The target was a protein from Photorhabdus luminescens subsp. laumondii TTO1, or possibly one domain of it, with the sequence: MAFLVKADRTTKEVFAEDFPANKGMEGEFDVQDLTNFVGGYLEMVTLRPPLNINGKEYCYMLCDEDGKRKEYPVNYIACEYLVGSHLVGSDFVVGDVVFLERHEIS

The starting binder was a helical miniprotein of 89 residues, with the sequence: SERRRRAEAAFEVVDDFAREVREAGRPEEAESSRGLYRLLSELRRRMREAGLGDFFERNASLIIVVLFRLLDGEDSDEVLRRFLKYALQ

Computed backbone of the complex, before any changes:
Amino acid sequence: MAFLVKADRTTKEVFAEDFPANKGMEGEFDVQDLTNFVGGYLEMVTLRPPLNINGKEYCYMLCDEDGKRKEYPVNYIACEYLVGSHLVGSDFVVGDVVFLERHEIS
Amino acid sequence: SERRRRAEAAFEVVDDFAREVREAGRPEEAESSRGLYRLLSELRRRMREAGLGDFFERNASLIIVVLFRLLDGEDSDEVLRRFLKYALQ
């Protein structure tokens, strides 16, 4: 199960099986569906250590690598999940992002 | 402790700044990257003037989250408690 965190401060549990581009991929998301969640050129951030959200361990966060240049809104919910261990300096997250478990992308 | 007193002083600078931004009718500036950069530039200057420039640079991501909560109208005492939890780890 992936965790979609939108800049409008909504969150959603999403399953690979619920999307049109997933034709028989067992728990893995297709890149087209991930691109549709994020809305742009995907950057995959490996989370070290993995991020625990609601008892699930997330190894990756996907975001648009050009989000700041495109003036996407600040994603404060994502920033709060990442503060203290994954954000350094004055860095912050913009736009919609999706957190993935290890098996959900190859 | 001196570490706690410095963190509390930093929070006061952020809280005062957030109040001024709200009173100026500008809290939505924090929702865009460009607006947030402008607010942070203003806040960085105030922190440096208060002798807290190093604190700002080491804790900027935390300050961003705290600033947003204060601009959103959350209670200063509650936000302070959360701020100190992370700043004093």

The site on the target combined nonpolar and aromatic residues, including Val74, Tyr76, Cys79, Val83 and Phe92, with the charged Arg9, Lys68, Glu71, Glu80 and Asp91. All structures and binding effects described here were computed rather than measured. Each mutant carried one mutation in the binder and was compared with the parent sequence, the best design up to that point.

F68I, in helix 4, gave a large predicted loss. The binder's Phe68 had rested against Arg9 and Tyr76 of the target, whereas the mutant could not be placed reliably. Isoleucine branches close to the backbone and may have fitted this helical position poorly.

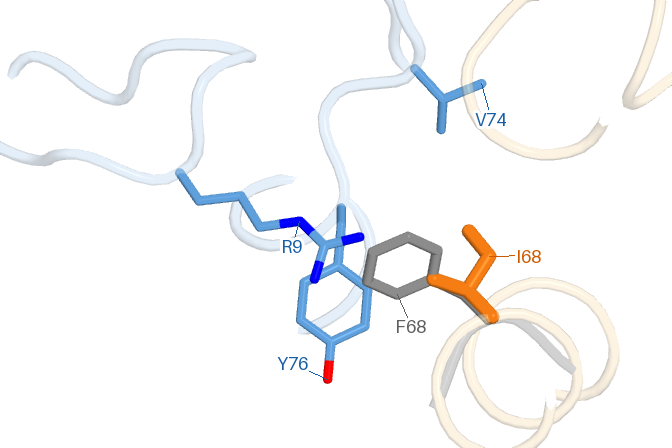
F68I with target Arg9, Val74 and Tyr76, showing the old side chain in gray, the new one in orange and the target residues in blue. These views use one predicted model apiece and draw its polar contacts as dashes; the text follows the consensus of the predictions, so the two can differ.

Y37F, in helix 3, also scored far below the parent sequence. The tyrosine had lain against target Phe92, and no dependable model of the complex was obtained once its hydroxyl was removed. Since phenylalanine retains the ring, that contact did not explain the loss.

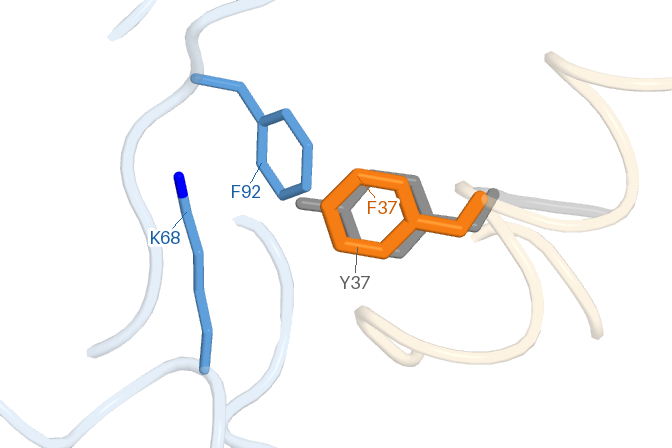
Y37F with target Lys68 and Phe92.

A predicted loss followed from A30M in helix 2. Methionine kept the backbone hydrogen bond to target Tyr76 and added packing against it, while binder Tyr86 reached target Gly84. However, the backbone hydrogen bond between binder Glu31 and target Val74 disappeared, suggesting that the larger side chain disturbed the close approach of the two chains.

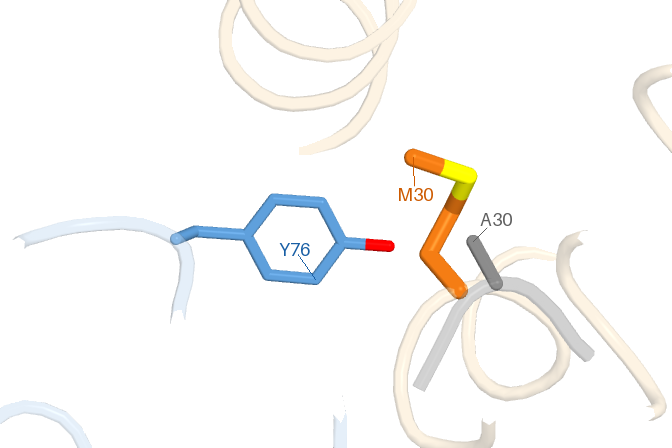
A30M beside target Tyr76.

The helix 4 mutant S61Y scored below the parent sequence. Serine had touched target Leu87 and formed hydrogen bonds to the backbone of target Gly89 and Asp91. With tyrosine the binding mode was uncertain, though a rigid ring may have been difficult to accommodate against this stretch of the target.

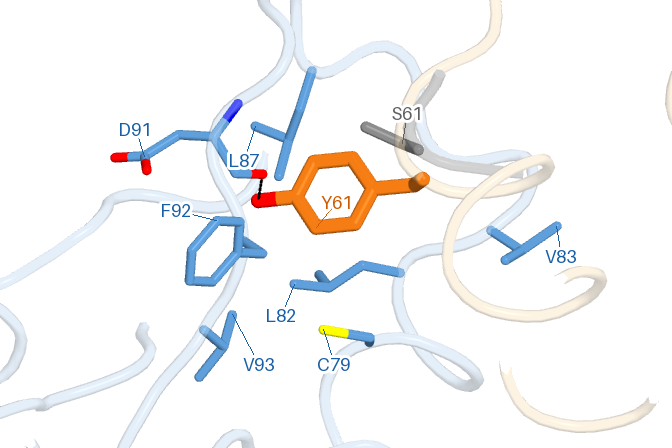
S61Y among target residues including Val83, Leu87, Asp91 and Phe92.

S33P, in helix 3, produced a large predicted gain. Serine had made a hydrogen bond to the backbone of target Tyr72 and contacted Phe92. Proline gave up that bond but nestled against target Lys68 and Glu71 as well as Phe92. Its compact ring probably suited both the aromatic surface and the aliphatic stems of the charged residues, and may also have stiffened the start of the helix. S33P was carried forward into the parent sequence.

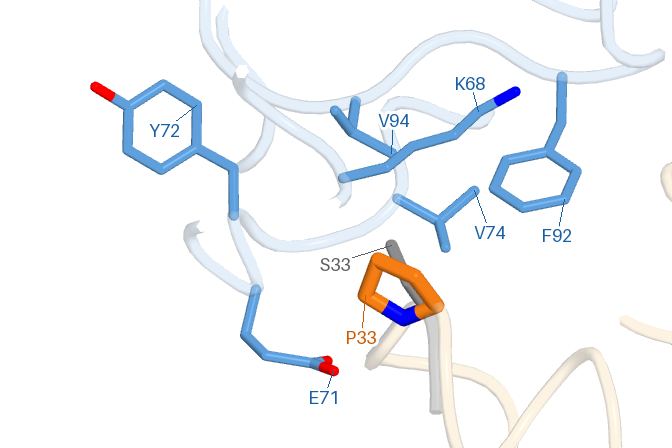
S33P with target Lys68, Glu71, Tyr72, Val74, Phe92 and Val94.

Mutating the same position again, P33Y, brought a large predicted loss relative to the new parent. Tyrosine still met target Lys68 and Phe92 but no longer Glu71. The position thus appeared to reward the shape or backbone restraint of proline more than side-chain surface alone.

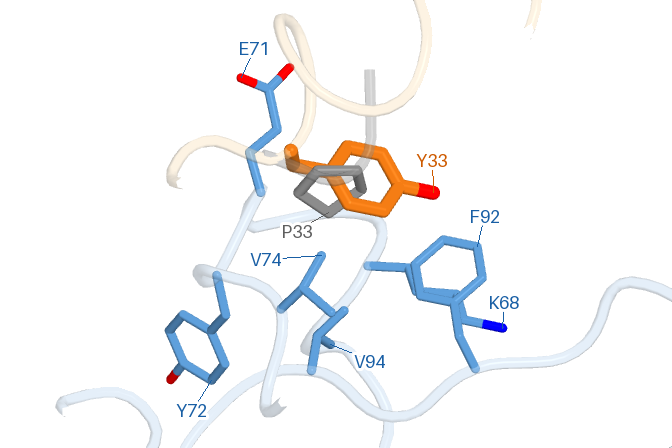
P33Y with target Lys68, Glu71, Tyr72, Val74, Phe92 and Val94.

L36V, a turn further along helix 3, scored far below the parent sequence. Leucine had bridged target Val74 and Phe92, whereas valine only grazed Val74. A new contact between binder Val65 and target Val83 did not compensate, and valine was probably too short to cover this hydrophobic patch.

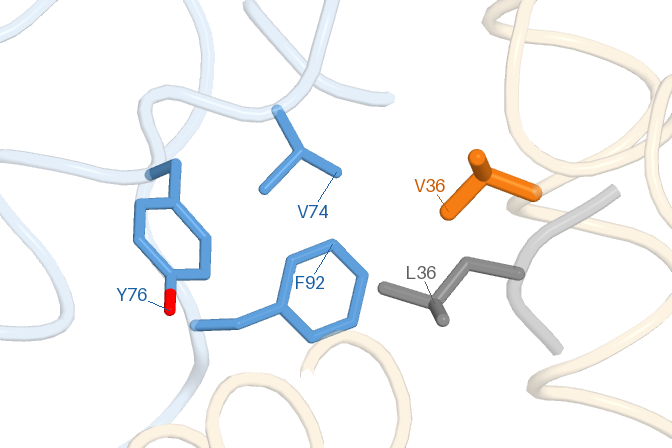
L36V with target Val74, Tyr76 and Phe92.

For V65K, in helix 4, the predicted loss was large. Valine had sat against Cys79 and Glu80 of a target helix, and the mutant yielded no trustworthy bound arrangement. Although lysine could in principle pair with Glu80, confining a long, charged side chain between the helices was probably costly.

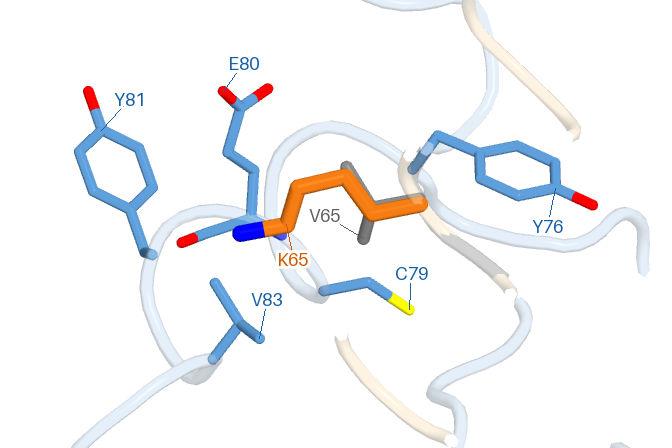
V65K laid onto the pose of the parent, with target Tyr76, Cys79, Glu80, Tyr81 and Val83.

L36M scored below the parent sequence. Methionine preserved the contact with target Phe92 but lost that with Val74. Taken with the larger loss for valine, this suggested that position 36 needed a side chain shaped to engage both residues, and that hydrophobicity alone was insufficient.

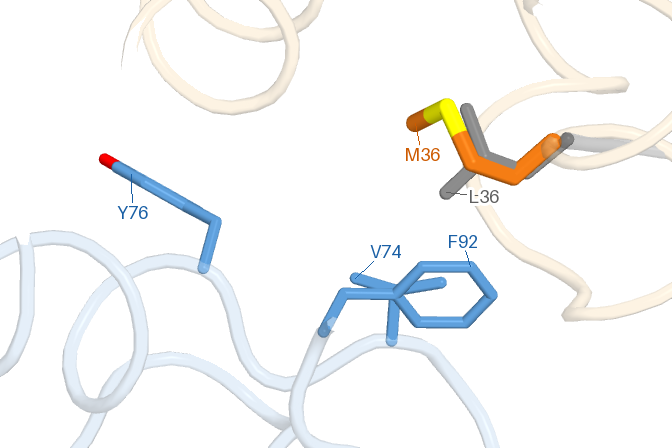
L36M with target Val74, Tyr76 and Phe92.

V65P resulted in a large predicted loss. Like valine, proline contacted target Cys79 and Glu80, so the contacts offered no explanation. Proline lacks the amide hydrogen needed for helical hydrogen bonding, and what was acceptable near the start of helix 3 may have strained the interior of helix 4.

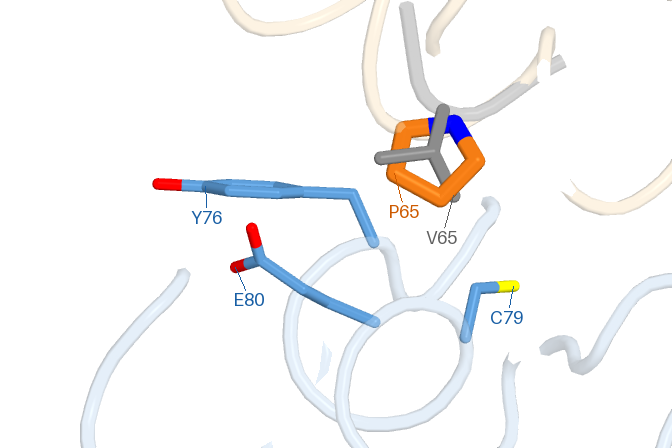
V65P with target Tyr76, Cys79 and Glu80.

F68G scored above the parent sequence. Removing the ring abolished its packing against target Arg9 and left only a marginal contact with Tyr76, but binder Tyr86, in helix 5, now leaned on target Glu80 and formed a hydrogen bond to it. The vacated space may have let the binder settle differently, an adjustment that the bulky, branched isoleucine would not have allowed. F68G joined S33P in the parent sequence.

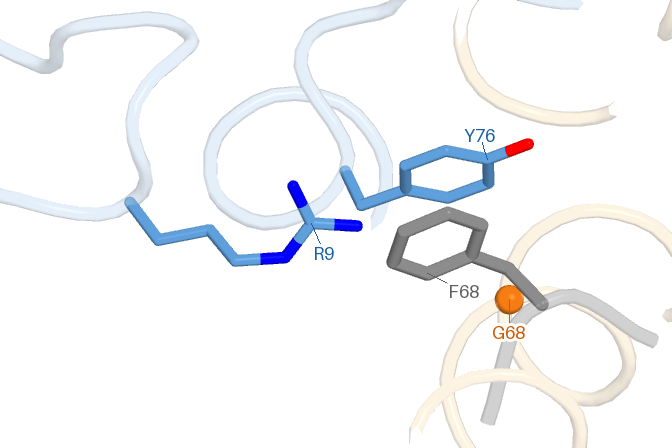
F68G with target Arg9 and Tyr76.

L62Y, in helix 4, scored about level with this updated parent. Tyrosine lay against target Val83 as leucine had, while binder Tyr86 lost its hydrogen bond and packing with target Glu80. The position seemed to have room for a ring without benefiting from it, and leucine was retained.

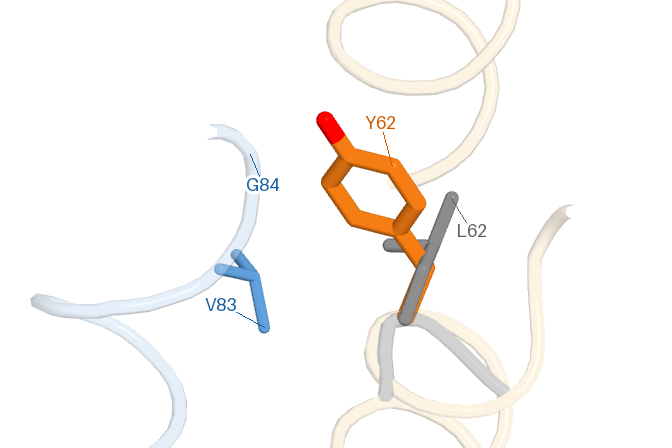
L62Y with target Val83 and Gly84.

S61R left predicted binding essentially unchanged and was not adopted. In the current parent, serine simply rested on target Asp91. Arginine kept that contact, extended along target Leu87 and donated hydrogen bonds to the backbone of Ser85 and Leu87, perhaps because it could flex where tyrosine could not. Binder Tyr37 and Phe83 also gained contacts with target Asp91 and Glu80, respectively, but binder Tyr86 disengaged from Glu80, and these changes may have offset one another.

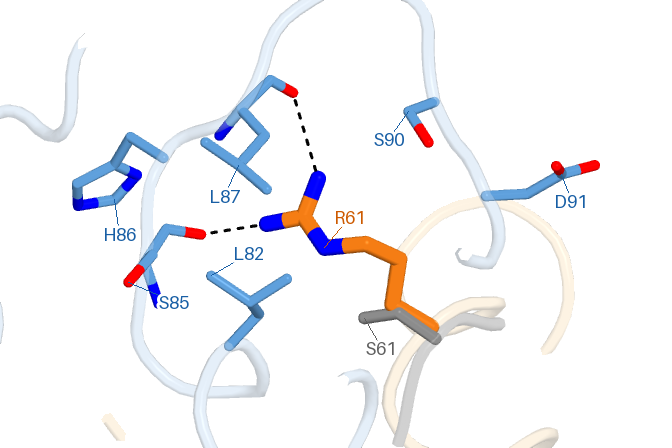
S61R with target residues including Ser85, Leu87 and Asp91.

The conservative helix 4 mutation D72E made no appreciable difference. Glutamate maintained the salt bridge to target Arg9 and added packing against it. Elsewhere, binder Ser61 regained hydrogen bonds to the backbone of target Gly89 and Asp91, and binder Arg69 pressed against target Glu80 as Tyr86 withdrew. Either acid apparently served to pair with Arg9, and aspartate stayed.

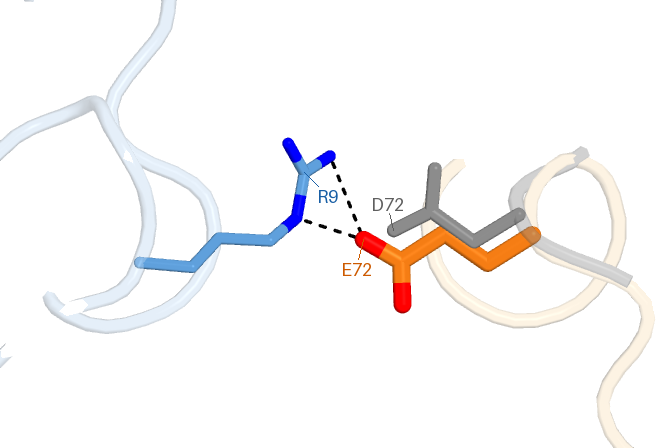
D72E beside target Arg9.

A60K, also in helix 4, scored on a par with the parent sequence. Lysine preserved the contact that alanine had made with target Asp91 and added a salt bridge to it. The cost of desolvating and ordering a flexible lysine may have cancelled the attraction, and the mutation was not kept.

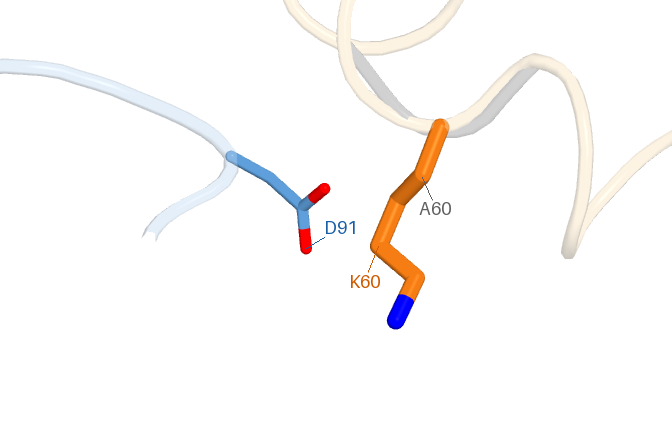
A60K beside target Asp91.

Neither a clear gain nor a clear loss was predicted for Y37T, and tyrosine remained. In this parent it had formed a hydrogen bond to target Lys68 and lain against Phe92, whereas threonine only brushed Phe92. The contacts did not explain why this was tolerated when Y37F was not, although the two mutations were made in different parent sequences.

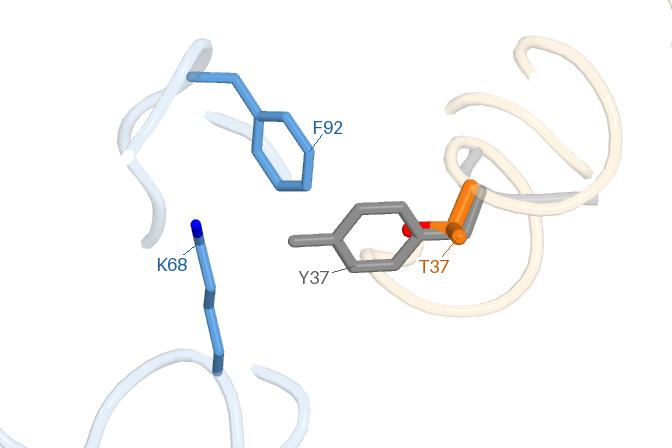
Y37T with target Lys68 and Phe92.

R69N, in helix 4, was approximately neutral and was not carried forward. The salt bridge to target Glu80 gave way to hydrogen bonds with both Glu80 and Arg9. Target Arg9 also gained a hydrogen bond to the backbone of binder Gly68 and packing with binder Asp72, but lost its salt bridge to binder Glu31. One polar network seemed to have replaced another of similar value.

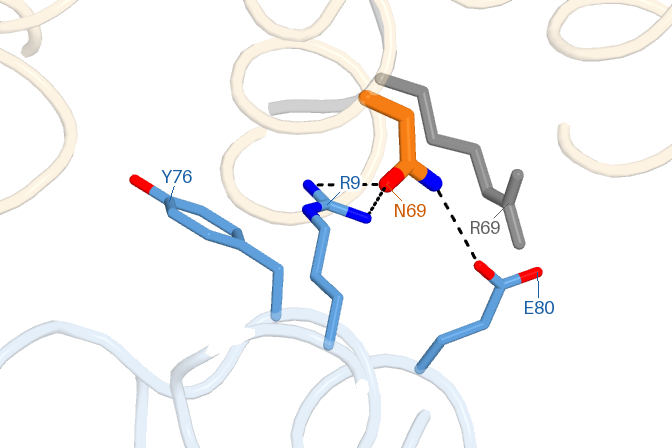
R69N with target Arg9, Tyr76 and Glu80.

I64M, in helix 4, led to a predicted loss. Isoleucine had fitted against target Asp91 and Phe92, while methionine kept Phe92 and exchanged Asp91 for Tyr76 and Cys79. Binder Ser61 gained a hydrogen bond to the backbone of target Gly89, and binder Phe83 replaced Tyr86 against target Glu80. The longer side chain may have shifted the binder into a less favorable seating.

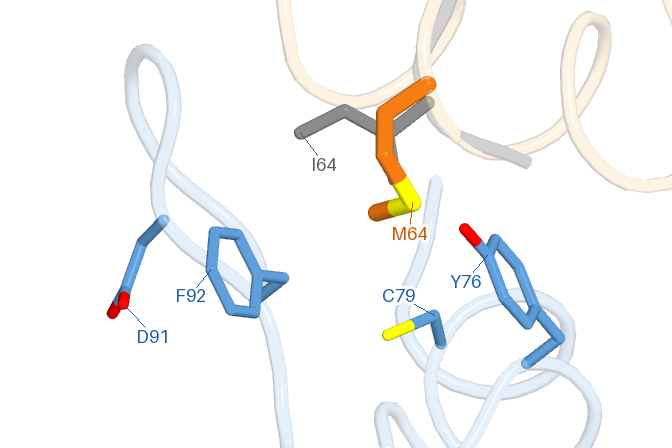
I64M with target Tyr76, Cys79, Asp91 and Phe92.

I64Y likewise scored below the parent sequence. Tyrosine retained the contacts with target Asp91 and Phe92, reached Cys79 and formed a hydrogen bond to the Asp91 backbone, while binder Tyr86 again parted from target Glu80. Because neutral mutants had also lost that interaction, a poorer fit of larger side chains at position 64 was the more plausible cause.

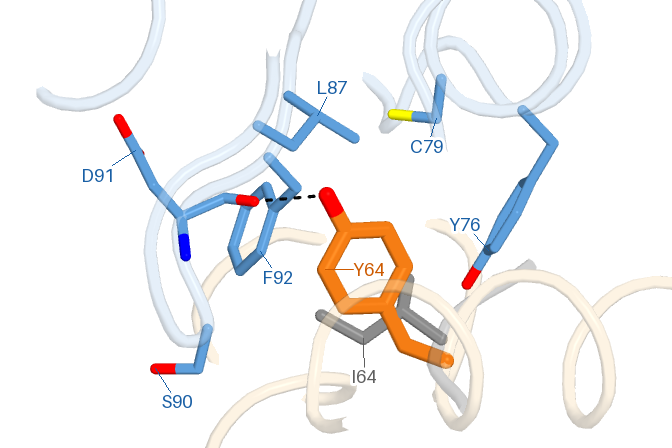
I64Y with target residues including Tyr76, Cys79, Asp91 and Phe92.

The best design carried S33P and F68G, scored far above the starting binder and had a confidently predicted interface. Its sequence was: SERRRRAEAAFEVVDDFAREVREAGRPEEAESPRGLYRLLSELRRRMREAGLGDFFERNASLIIVVLGRLLDGEDSDEVLRRFLKYALQ

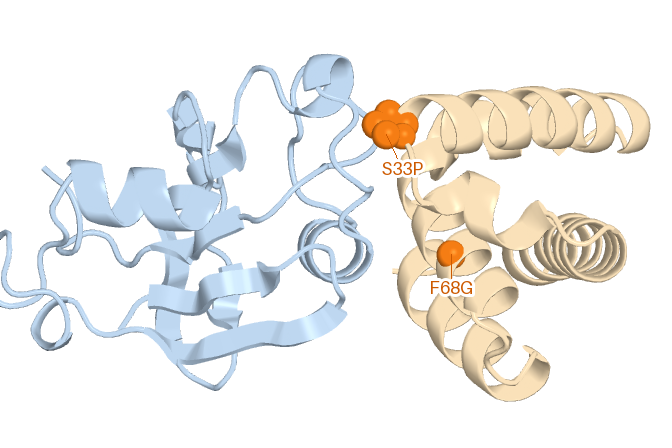
The whole final complex, with the target in pale blue, the binder in pale orange and the side chains that differ from the start as orange spheres.

Overall, the predictions favored closely fitted nonpolar side chains around target Phe92: proline at binder position 33, leucine at 36 to reach Val74 as well, and isoleucine at 64. They also favored valine at 65 against target Cys79 and Glu80, and glycine at 68 opposite target Tyr76. Around this core, binder Ala30 and Glu31 made backbone hydrogen bonds to the target, Glu31 and Asp72 paired with target Arg9, Arg34 paired with target Glu71, and binder Arg69, Arg82 and Tyr86 engaged target Glu80.

The mutations tried at binder positions 60, 62, 69 and 72 were tolerated, as were arginine at 61 and threonine at 37, but none improved predicted binding even when it added polar contacts. The predictions disfavored methionine at 30, tyrosine at 33 or 61, a shorter or more flexible residue at 36, phenylalanine at 37, larger residues at 64, lysine or proline at 65, and isoleucine at 68.